# Mutating an antibody Fv against a bacterial HPr protein

The surface this antibody Fv covers is largely helical, mixing hydrophobic side chains with charged ones and extending to the target's C-terminal tail. The target is a bacterial HPr family phosphocarrier protein. All structures and binding effects described here are computed, not measured.

Target sequence: MAEPTVGPGGGGGSAEVAERDVEVVNAEGMHARPSHLFVVTANRFGCEVELGLGDRKVNGKSIMMIMTLAAECGSRLRIRAKGPGASEAVESLVKLVSSGFKA

Starting design: VH: EVKLDETGGGLVQPGRPMKLSCVASGFGYKIGLMNWVRQSPEKGLEWVAQILLNNYDSETYYSDSVKGRFTISRDDSKSSVYLQMNNLRVEDMGIYYCTGISSFHIYWGQGTSVTVSS VL: DVVMTQTPLSLPVSLGDQASISCRSSQSLDSTIAKDFFRWYLQKPGQSPKVLIYKVSNRASGVPDRFSGSGSGTDFTLKISRVEAEDLGVYFCSQEFGSPPTFGGGTKLEIK

Computed backbone of the complex, before any changes:
Amino acid sequence: MAEPTVGPGGGGGSAEVAERDVEVVNAEGMHARPSHLFVVTANRFGCEVELGLGDRKVNGKSIMMIMTLAAECGSRLRIRAKGPGASEAVESLVKLVSSGFKA
Amino acid sequence: EVKLDETGGGLVQPGRPMKLSCVASGFGYKIGLMNWVRQSPEKGLEWVAQILLNNYDSETYYSDSVKGRFTISRDDSKSSVYLQMNNLRVEDMGIYYCTGISSFHIYWGQGTSVTVSS
Amino acid sequence: DVVMTQTPLSLPVSLGDQASISCRSSQSLDSTIAKDFFRWYLQKPGQSPKVLIYKVSNRASGVPDRFSGSGSGTDFTLKISRVEAEDLGVYFCSQEFGSPPTFGGGTKLEIK
Repeated sequence: MAEPTVGPGGGGGSAEVAERDVEVVNAEGMHARPSHLFVVTANRFGCEVELGLGDRKVNGKSIMMIMTLAAECGSRLRIRAKGPGASEAVESLVKLVSSGFKA
Repeated sequence: EVKLDETGGGLVQPGRPMKLSCVASGFGYKIGLMNWVRQSPEKGLEWVAQILLNNYDSETYYSDSVKGRFTISRDDSKSSVYLQMNNLRVEDMGIYYCTGISSFHIYWGQGTSVTVSS
Repeated sequence: DVVMTQTPLSLPVSLGDQASISCRSSQSLDSTIAKDFFRWYLQKPGQSPKVLIYKVSNRASGVPDRFSGSGSGTDFTLKISRVEAEDLGVYFCSQEFGSPPTFGGGTKLEIK
């Protein structure tokens, strides 16, 4: 059965995995605008994206789930991706976070 | 072959609705997000709406010129994205393109023409 | 909004000439991920825009090496080393990450 070309991304046959830590440097933390930018960036890639804070892990493509982390300035986030484009996704998201969500 | 096909354009009177469709085919991966972009001689290329396709929330975004009148939506089983355009105005006329984005690559359809005239 | 300004608006050439098209953004793209989503398009008559260059300098699949893109900050350039008939049309720059995505006004490359 052929997969649709649009729809929620999933971990396909690719084994590519990437993971990096990054510090939140903007004063407002992962509030509405930063979380929106994170989600838009993550959604450009077909890989799965996970955002971690301490022991908590959320779907990095869901703005509502990211908002639940309530990550503040100084928080250390873990960005993990699995699937096609995982390395590029992590690199882009690290750039976004480390820049203080400048777009 | 990777392809985006827009349909649904045509002639419409001001104030009337129209629905555009965009079908994606030939991609070896799921498209992460899609936009509608329109082109007119007066304003050139102008972004209209965006939908995020890689999450269940289907977050949508609109240019200020169309907020409240246009709705972007999806049907994953048909690999399709739609643009419902209500209360069309003369300034909405132009060629409407859907675009598909994955990673740093972007794909454009061939466009569908929307003429708004009384 | 990030305003993208292209010059010239019209660029008449003879086949075989070099051509150079400029795009200036109203804000620097260097300190953001927006530069990674900077693109050049070519639109031939009766066709949709086709991506030519992405990430400022990367040629899209099938684009000949006579096309090159460069730039940083607010200034970006597309060069064509030897113009061929298939290169005629309208060139657009864009930045896609800013909110909203924005496009240059276009540069028409045409025969003298």

Numbering is sequential along each chain and follows no antibody scheme. Binder residues are marked VH or VL, and unmarked residues belong to the target. Each trial mutates the incumbent, the best design so far, and its mutations carry forward only if the variant outranks it.

## 1. VH N54Y

What happens when VH N54, which rests against N43 from CDR-H2, becomes tyrosine?

The variant ranks far worse. No reliable pose emerges, so its contacts are unknown, but the ring may be too large for the space asparagine occupies.

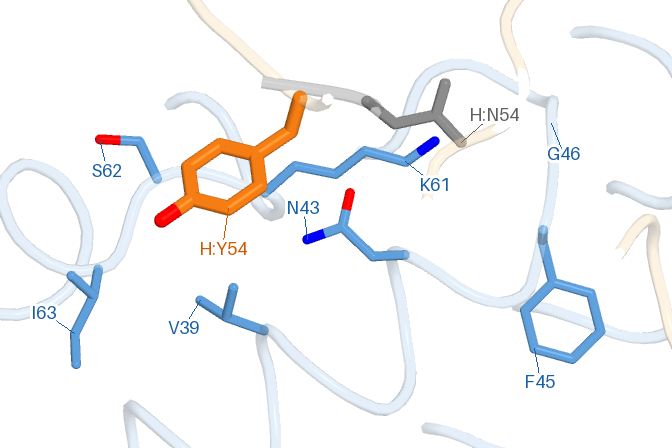
VH N54Y, with the old side chain in gray, the new one in orange, and target residues including N43 and K61 in blue. Here and below, any dashes link polar atoms that lie close in one sampled model; some don't hold up in repeat predictions, and the text doesn't count them.

## 2. VH I31S

VH I31 in CDR-H1 has no steady contact with the target, so what does serine do here?

Predicted affinity decreases sharply, and the binder cannot be placed with confidence. No lost contact at this position explains it; the isoleucine may help hold its own loop in shape.

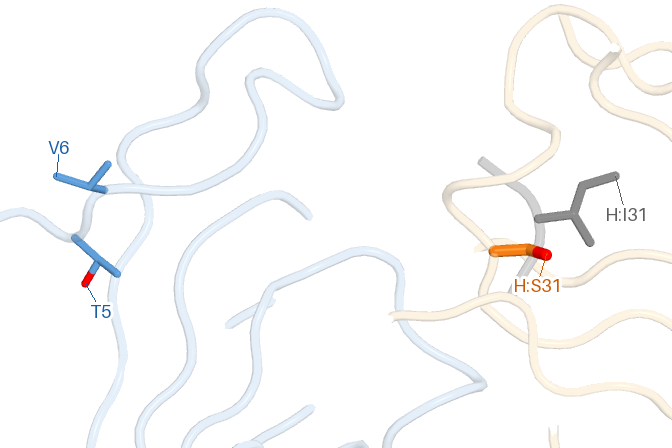
VH I31S, shown with target T5 and V6.

## 3. VL T32S/E96D

VL T32 lies against K102 and A103, while VL E96 only grazes R44. What comes of trimming a carbon from each?

The design ranks far better and becomes the incumbent. VL D96 forms a salt bridge and a backbone hydrogen bond with R44, and VH S103 gains a backbone hydrogen bond to the same arginine. VL S32 just brushes K95. The shorter acid probably places its charge better against R44, though neither mutation is tested alone.

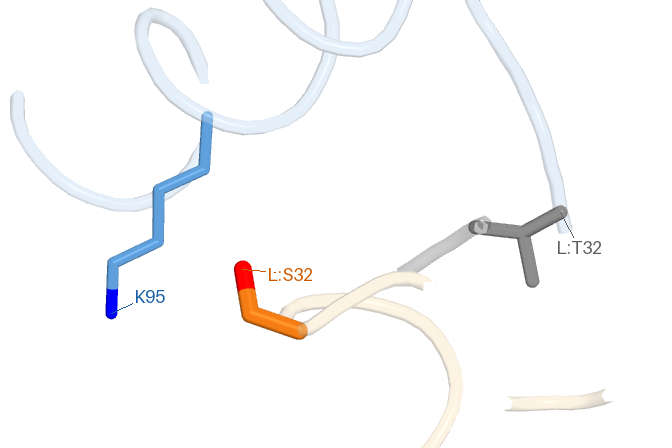
VL T32S near target K95, with the old binder laid onto the new pose.

## 4. VH I101W

VH I101 in CDR-H3 packs against R44. How does tryptophan compare?

The predicted effect is negative. The indole still lies on R44, while VH N54 loses its contact with N43. The added bulk finds no new partner and may fit less neatly among the residues surrounding the arginine.

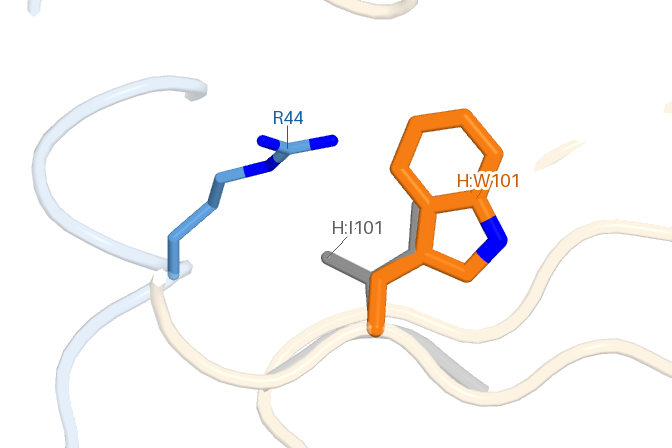
VH I101W beside target R44.

## 5. VH E59D and VL D96Y

VH E59 lightly touches V39 and I63, and VL D96 holds R44 by a salt bridge and a hydrogen bond. What if they become aspartate and tyrosine?

The pair is computed to be strongly unfavorable and yields no dependable pose. Tyrosine cannot supply the negative charge that pairs with R44, a likely cause, although the VH mutation may contribute.

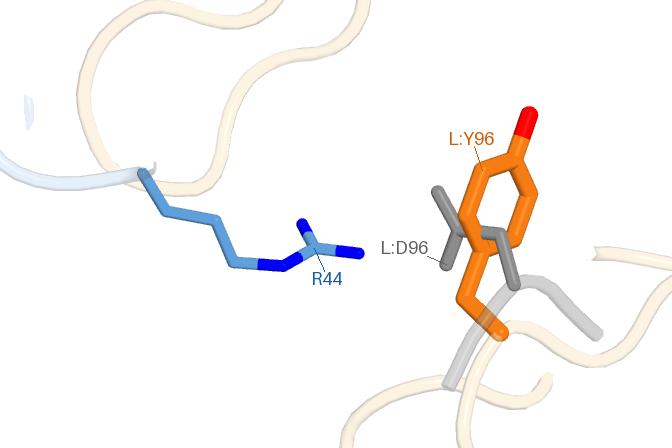
VL D96Y at target R44, with the variant laid onto the earlier design's pose.

## 6. VH S102Q

What does glutamine do in place of VH S102, which only skims R44?

Predicted affinity increases, and the mutation is kept. The glutamine itself merely grazes R44 and G46, but the pose shifts. VH E59 gains a hydrogen bond to the I63 backbone, and VL D30 and VL S31 bond backbone to backbone with A103, while VH N54 leaves N43. The benefit therefore seems indirect.

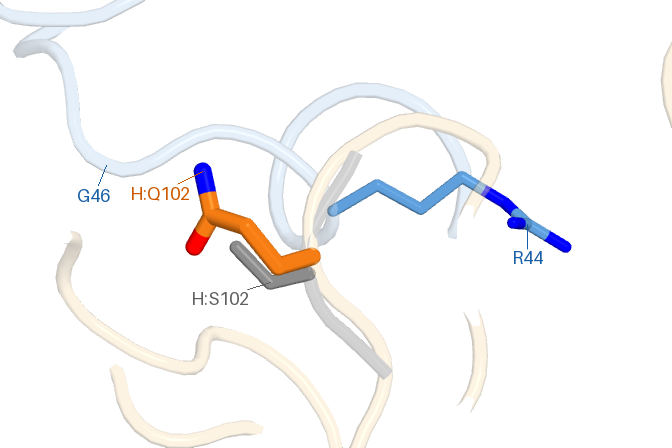
VH S102Q with target R44 and G46.

## 7. VH Y29E/G32L and VL I33V

VH Y29 brushes P4 and P84, VH G32 brushes N43, and VL I33 sits against S92, K95 and L96. How do the three replacements fare?

Together they rank far worse. VH E29 grazes G46, VH L32 presses on N43 and K61, and VL V33 no longer reaches L96. The binder moves, losing hydrogen bonds to the I63 and A103 backbones, and the bond to K102 passes from VL S31 to VL S32. A leucine where glycine had no side chain may force this displacement.

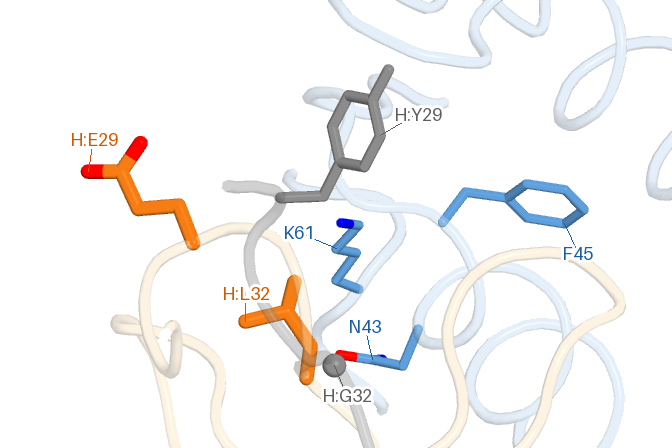
VH Y29E/G32L near target N43, F45 and K61, with the old binder laid onto the new pose.

## 8. VH G32L/F104Y

VH G32 hardly meets N43, whereas VH F104 packs against F45. What follows from leucine at the first and tyrosine at the second?

The predicted effect is strongly negative, with no trustworthy pose. VH G32L has now appeared in two large losses, which casts suspicion on it, but a hydroxyl added near hydrophobic F45 could also be costly.

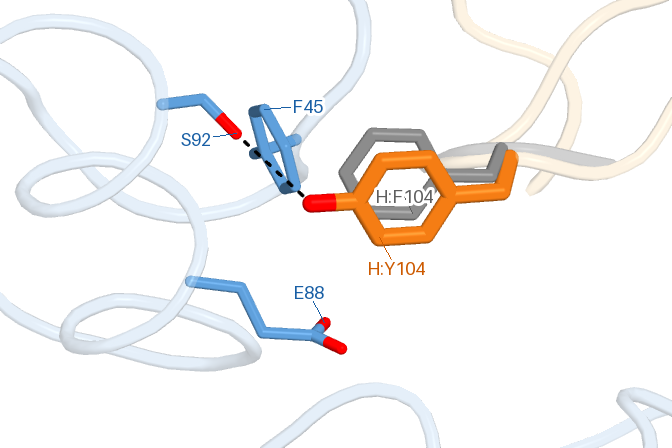
VH F104Y with target F45, E88 and S92.

## 9. VH S103N and VL F37P/S61I

VH S103 hydrogen-bonds to R44 and E88 and rests on F45, VL F37 lies against R44, and VL S61 skims A2 and E3. What if all three change?

Predicted affinity decreases steeply, and the binding geometry is left uncertain. Proline removes an aromatic neighbor of R44 and may distort CDR-L1, while asparagine may not fit where serine bonds. Their effects cannot be separated.

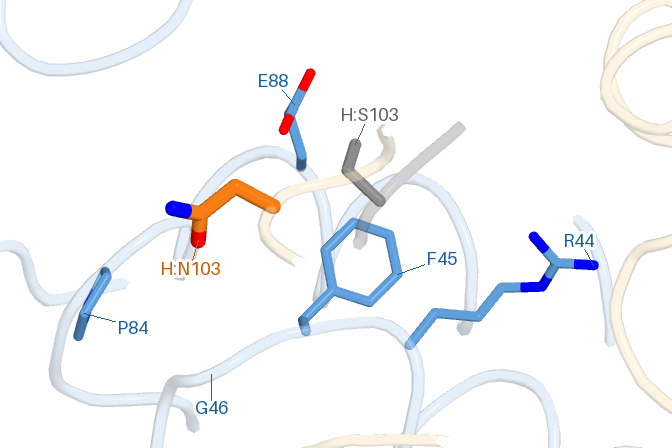
VH S103N near target R44, F45 and E88, with the variant laid onto the earlier design's pose.

## 10. VH Y29H/E59P and VL I33V

VH Y29 grazes P4 and P84, VH E59 touches I63 and bonds to its backbone, and VL I33 covers S92, K95 and L96. How do histidine, proline and valine compare?

The combination ranks worse. In a shifted pose, neither new VH residue keeps a steady contact, and VL V33 misses S92, though VH L52 gains V40. Proline cannot make glutamate's hydrogen bond and valine covers less of the helix, so both plausibly contribute.

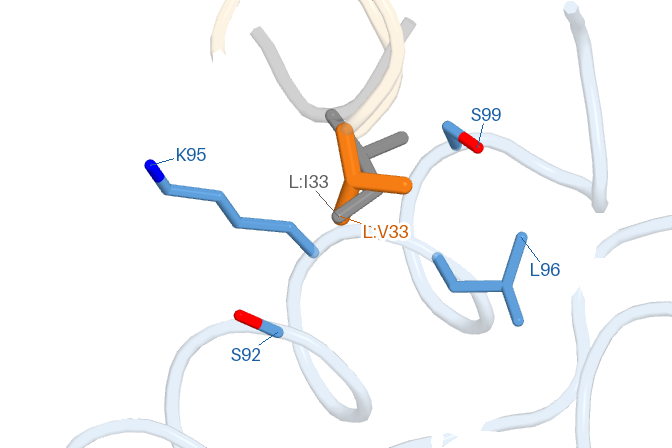
VL I33V with target S92, K95, L96 and S99.

## 11. VL D36G

VL D36 forms a salt bridge with K95. What is the effect of glycine here?

It is computed to be unfavorable. Glycine makes no lasting contact, the pose moves, and VH F104 and VL S32 lose their packing on F45 and K95, respectively. The charge pair probably helps position the binder as well as attract it.

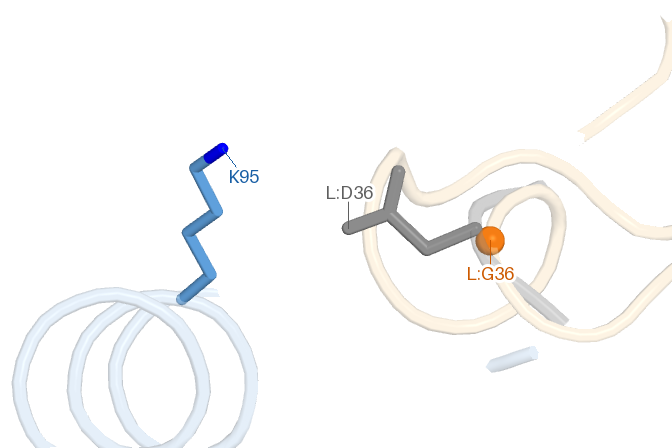
VL D36G beside target K95.

## 12. VH F27Y and VL L29F/G98L

VH F27 and VL G98 have no steady target contact, and VL L29 scarcely reaches A103. What happens when all three grow?

The predicted effect is positive, and all three mutations join the incumbent. VL F29 and VL L98 both pack against A103 in an adjusted pose, while VL S32 gives up its packing on K95. VH Y27 still has no steady partner. Hydrophobic cover for the terminal alanine is the likeliest explanation, though no mutation is isolated.

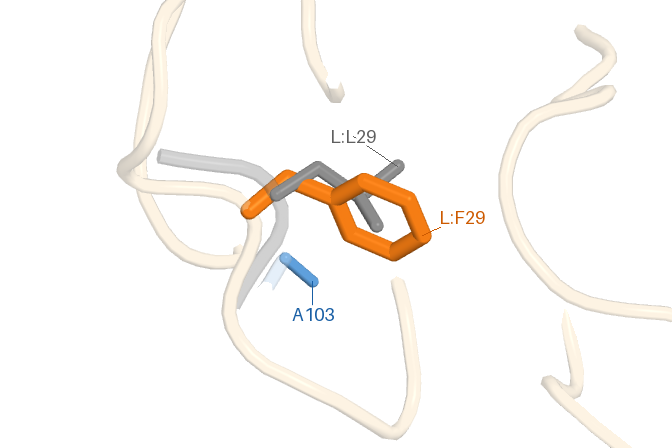
VL L29F beside target A103.

## 13. VH L33W/F104L

VH L33 rests on R44, and VH F104 on F45 and E88. What results from enlarging the first and shrinking the second?

This variant ranks far worse. VH W33 contacts V40, N43 and R44 and bonds to the V40 backbone, but VH L104 only brushes E88. The binder shifts, losing packing on I63 and H36, and VL L98 leaves A103. Tryptophan's local gains apparently cannot offset the displacement and the missing ring at F45.

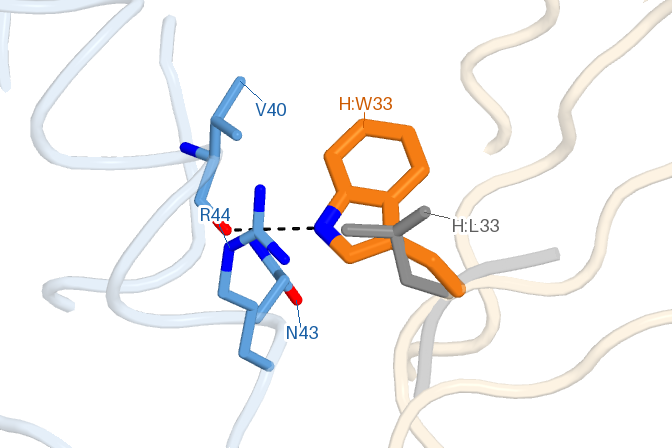
VH L33W with target V40, N43 and R44.

## 14. VH S103A and VL S31D/S32T

VH S103 bonds to R44 and E88 and touches F45, VL S31 bonds to the K102 and A103 backbones, and VL S32 grazes K95. What comes of replacing these serines?

Predicted affinity decreases. VH A103 keeps R44 and F45 but has no hydroxyl for E88. VL D31 only skims S99 and K102, and VL T32 packs against K102. Target A103 gains a bond from VL Q27 but loses VL F29 and VL D30. The lost serine hydrogen bonds are a plausible cause.

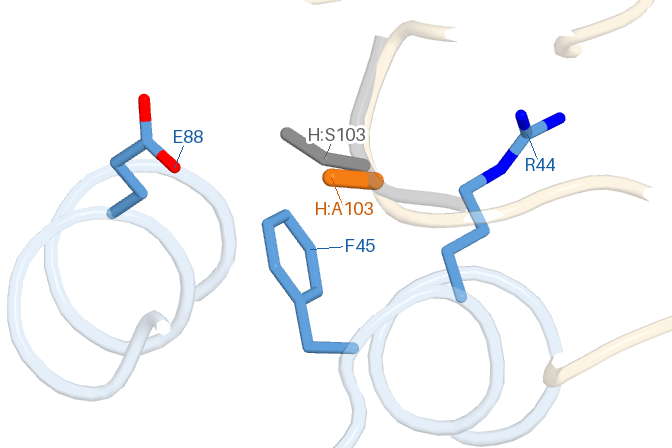
VH S103A with target R44, F45 and E88.

## 15. VL F97L

VL F97 in CDR-L3 lies against L96, K102 and A103. How does leucine do in its place?

The mutation is computed to be highly unfavorable. Leucine makes only glancing contact with H36, L37 and V40. As the pose changes, VL D30 and VL S31 lose hydrogen bonds to the tail, and VH F104 leaves E88. The broad ring seems to brace the tail in a way the smaller hydrophobe cannot.

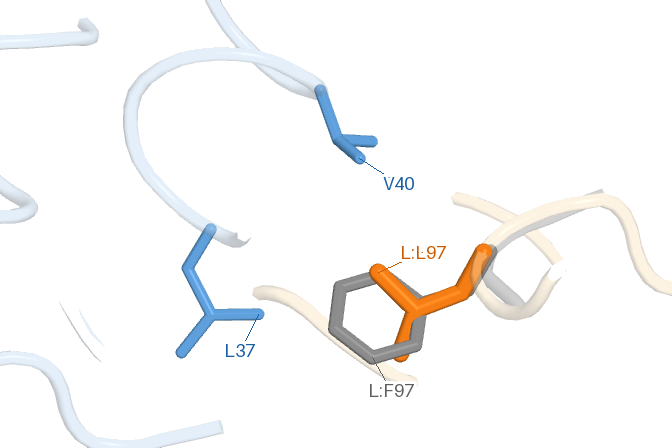
VL F97L near target L37 and V40, with the old binder laid onto the new pose.

## 16. VL S32Y

What does tyrosine do at VL S32, which only just touches K95?

It ranks far worse. The tyrosine packs against K95 and hydrogen-bonds to it, and VH gains contacts with G46 and P84. However, VH E59, VH Y61 and VL F29 lose their packing on I63, H36 and A103, respectively. Accommodating the ring appears to cost more across the interface than it gains locally.

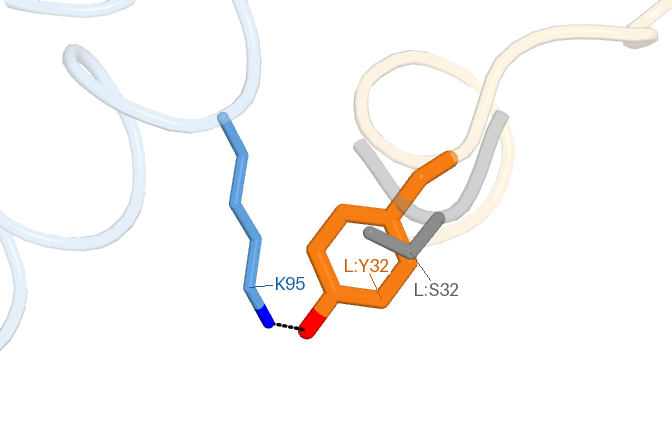
VL S32Y beside target K95.

## 17. VH I101V and VL S31M/S99M

VH I101 sits on R44, VL S31 bonds to the K102 and A103 backbones, and VL S99 brushes H36. What do a valine and two methionines bring?

The predicted effect is large and negative. VH V101 retains R44 and VL M99 packs against H36, but VL M31 merely grazes target S99 and K102. The pose shifts, and VL D30 loses its bond to A103. As in trial 14, replacing VL S31 coincides with fewer bonds to the tail, suggesting that serine suits this spot.

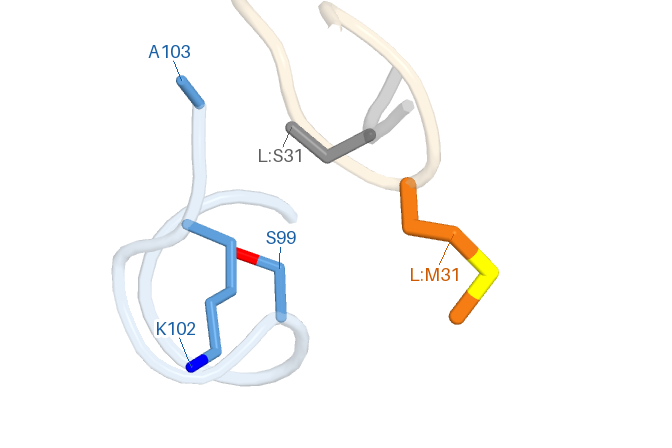
VL S31M with target S99, K102 and A103.

## 18. VH L52I/F104W

VH L52 contacts N43, and VH F104 contacts F45 and E88. How do isoleucine and tryptophan fare?

The pair ranks worse. VH I52 keeps N43, while VH W104 packs against R44 and F45 and hydrogen-bonds to E88. The pose moves, with VL F97 gaining L37 and VL F29 losing A103. That loss may matter, but the contacts do not clearly explain the result.

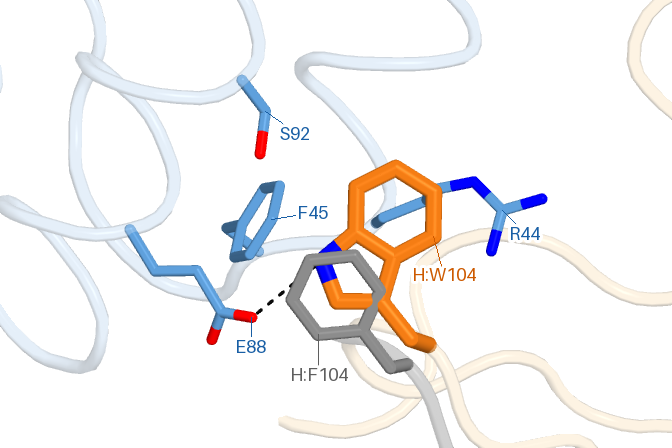
VH F104W with target R44, F45, E88 and S92.

## The final design

The best design is the incumbent from trial 12, which ranks far better than the start. It carries VH F27Y/S102Q and VL L29F/T32S/E96D/G98L, and its interface is predicted with confidence.

Final design: VH: EVKLDETGGGLVQPGRPMKLSCVASGYGYKIGLMNWVRQSPEKGLEWVAQILLNNYDSETYYSDSVKGRFTISRDDSKSSVYLQMNNLRVEDMGIYYCTGIQSFHIYWGQGTSVTVSS VL: DVVMTQTPLSLPVSLGDQASISCRSSQSFDSSIAKDFFRWYLQKPGQSPKVLIYKVSNRASGVPDRFSGSGSGTDFTLKISRVEAEDLGVYFCSQDFLSPPTFGGGTKLEIK

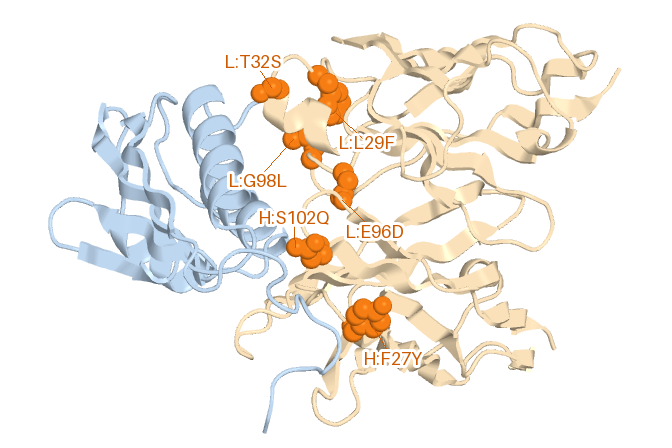
The final complex, with the target in pale blue, the binder in pale orange, and side chains that differ from the start as orange spheres.

## What does this target want from a binder?

The predictions favor surrounding R44 with hydrophobic side chains (VH L33, VH I101 and VL F37) and pairing it with a short acid, VL D96. Beside it, the small hydroxyl of VH S103 and the ring of VH F104 meet F45 and E88, while VH Q102 seems to help indirectly. Around K95, they favor the acid VL D36 and the branched hydrophobe VL I33.

At the tail, they favor an aromatic VL F97, hydrophobic cover from VL F29 and VL L98, and hydrogen bonds to the target backbone from VL D30 and VL S31.

Single mutations argue against large aromatics at VH 54, VH 101 and VL 32, and against serine at VH 31, glycine at VL 36 and leucine at VL 97. Added bulk at VH 32 or VH 33 and replacement of VH F104 also look unfavorable, though these appear only in combinations. New local contacts often fail to raise predicted affinity when established ones are lost elsewhere.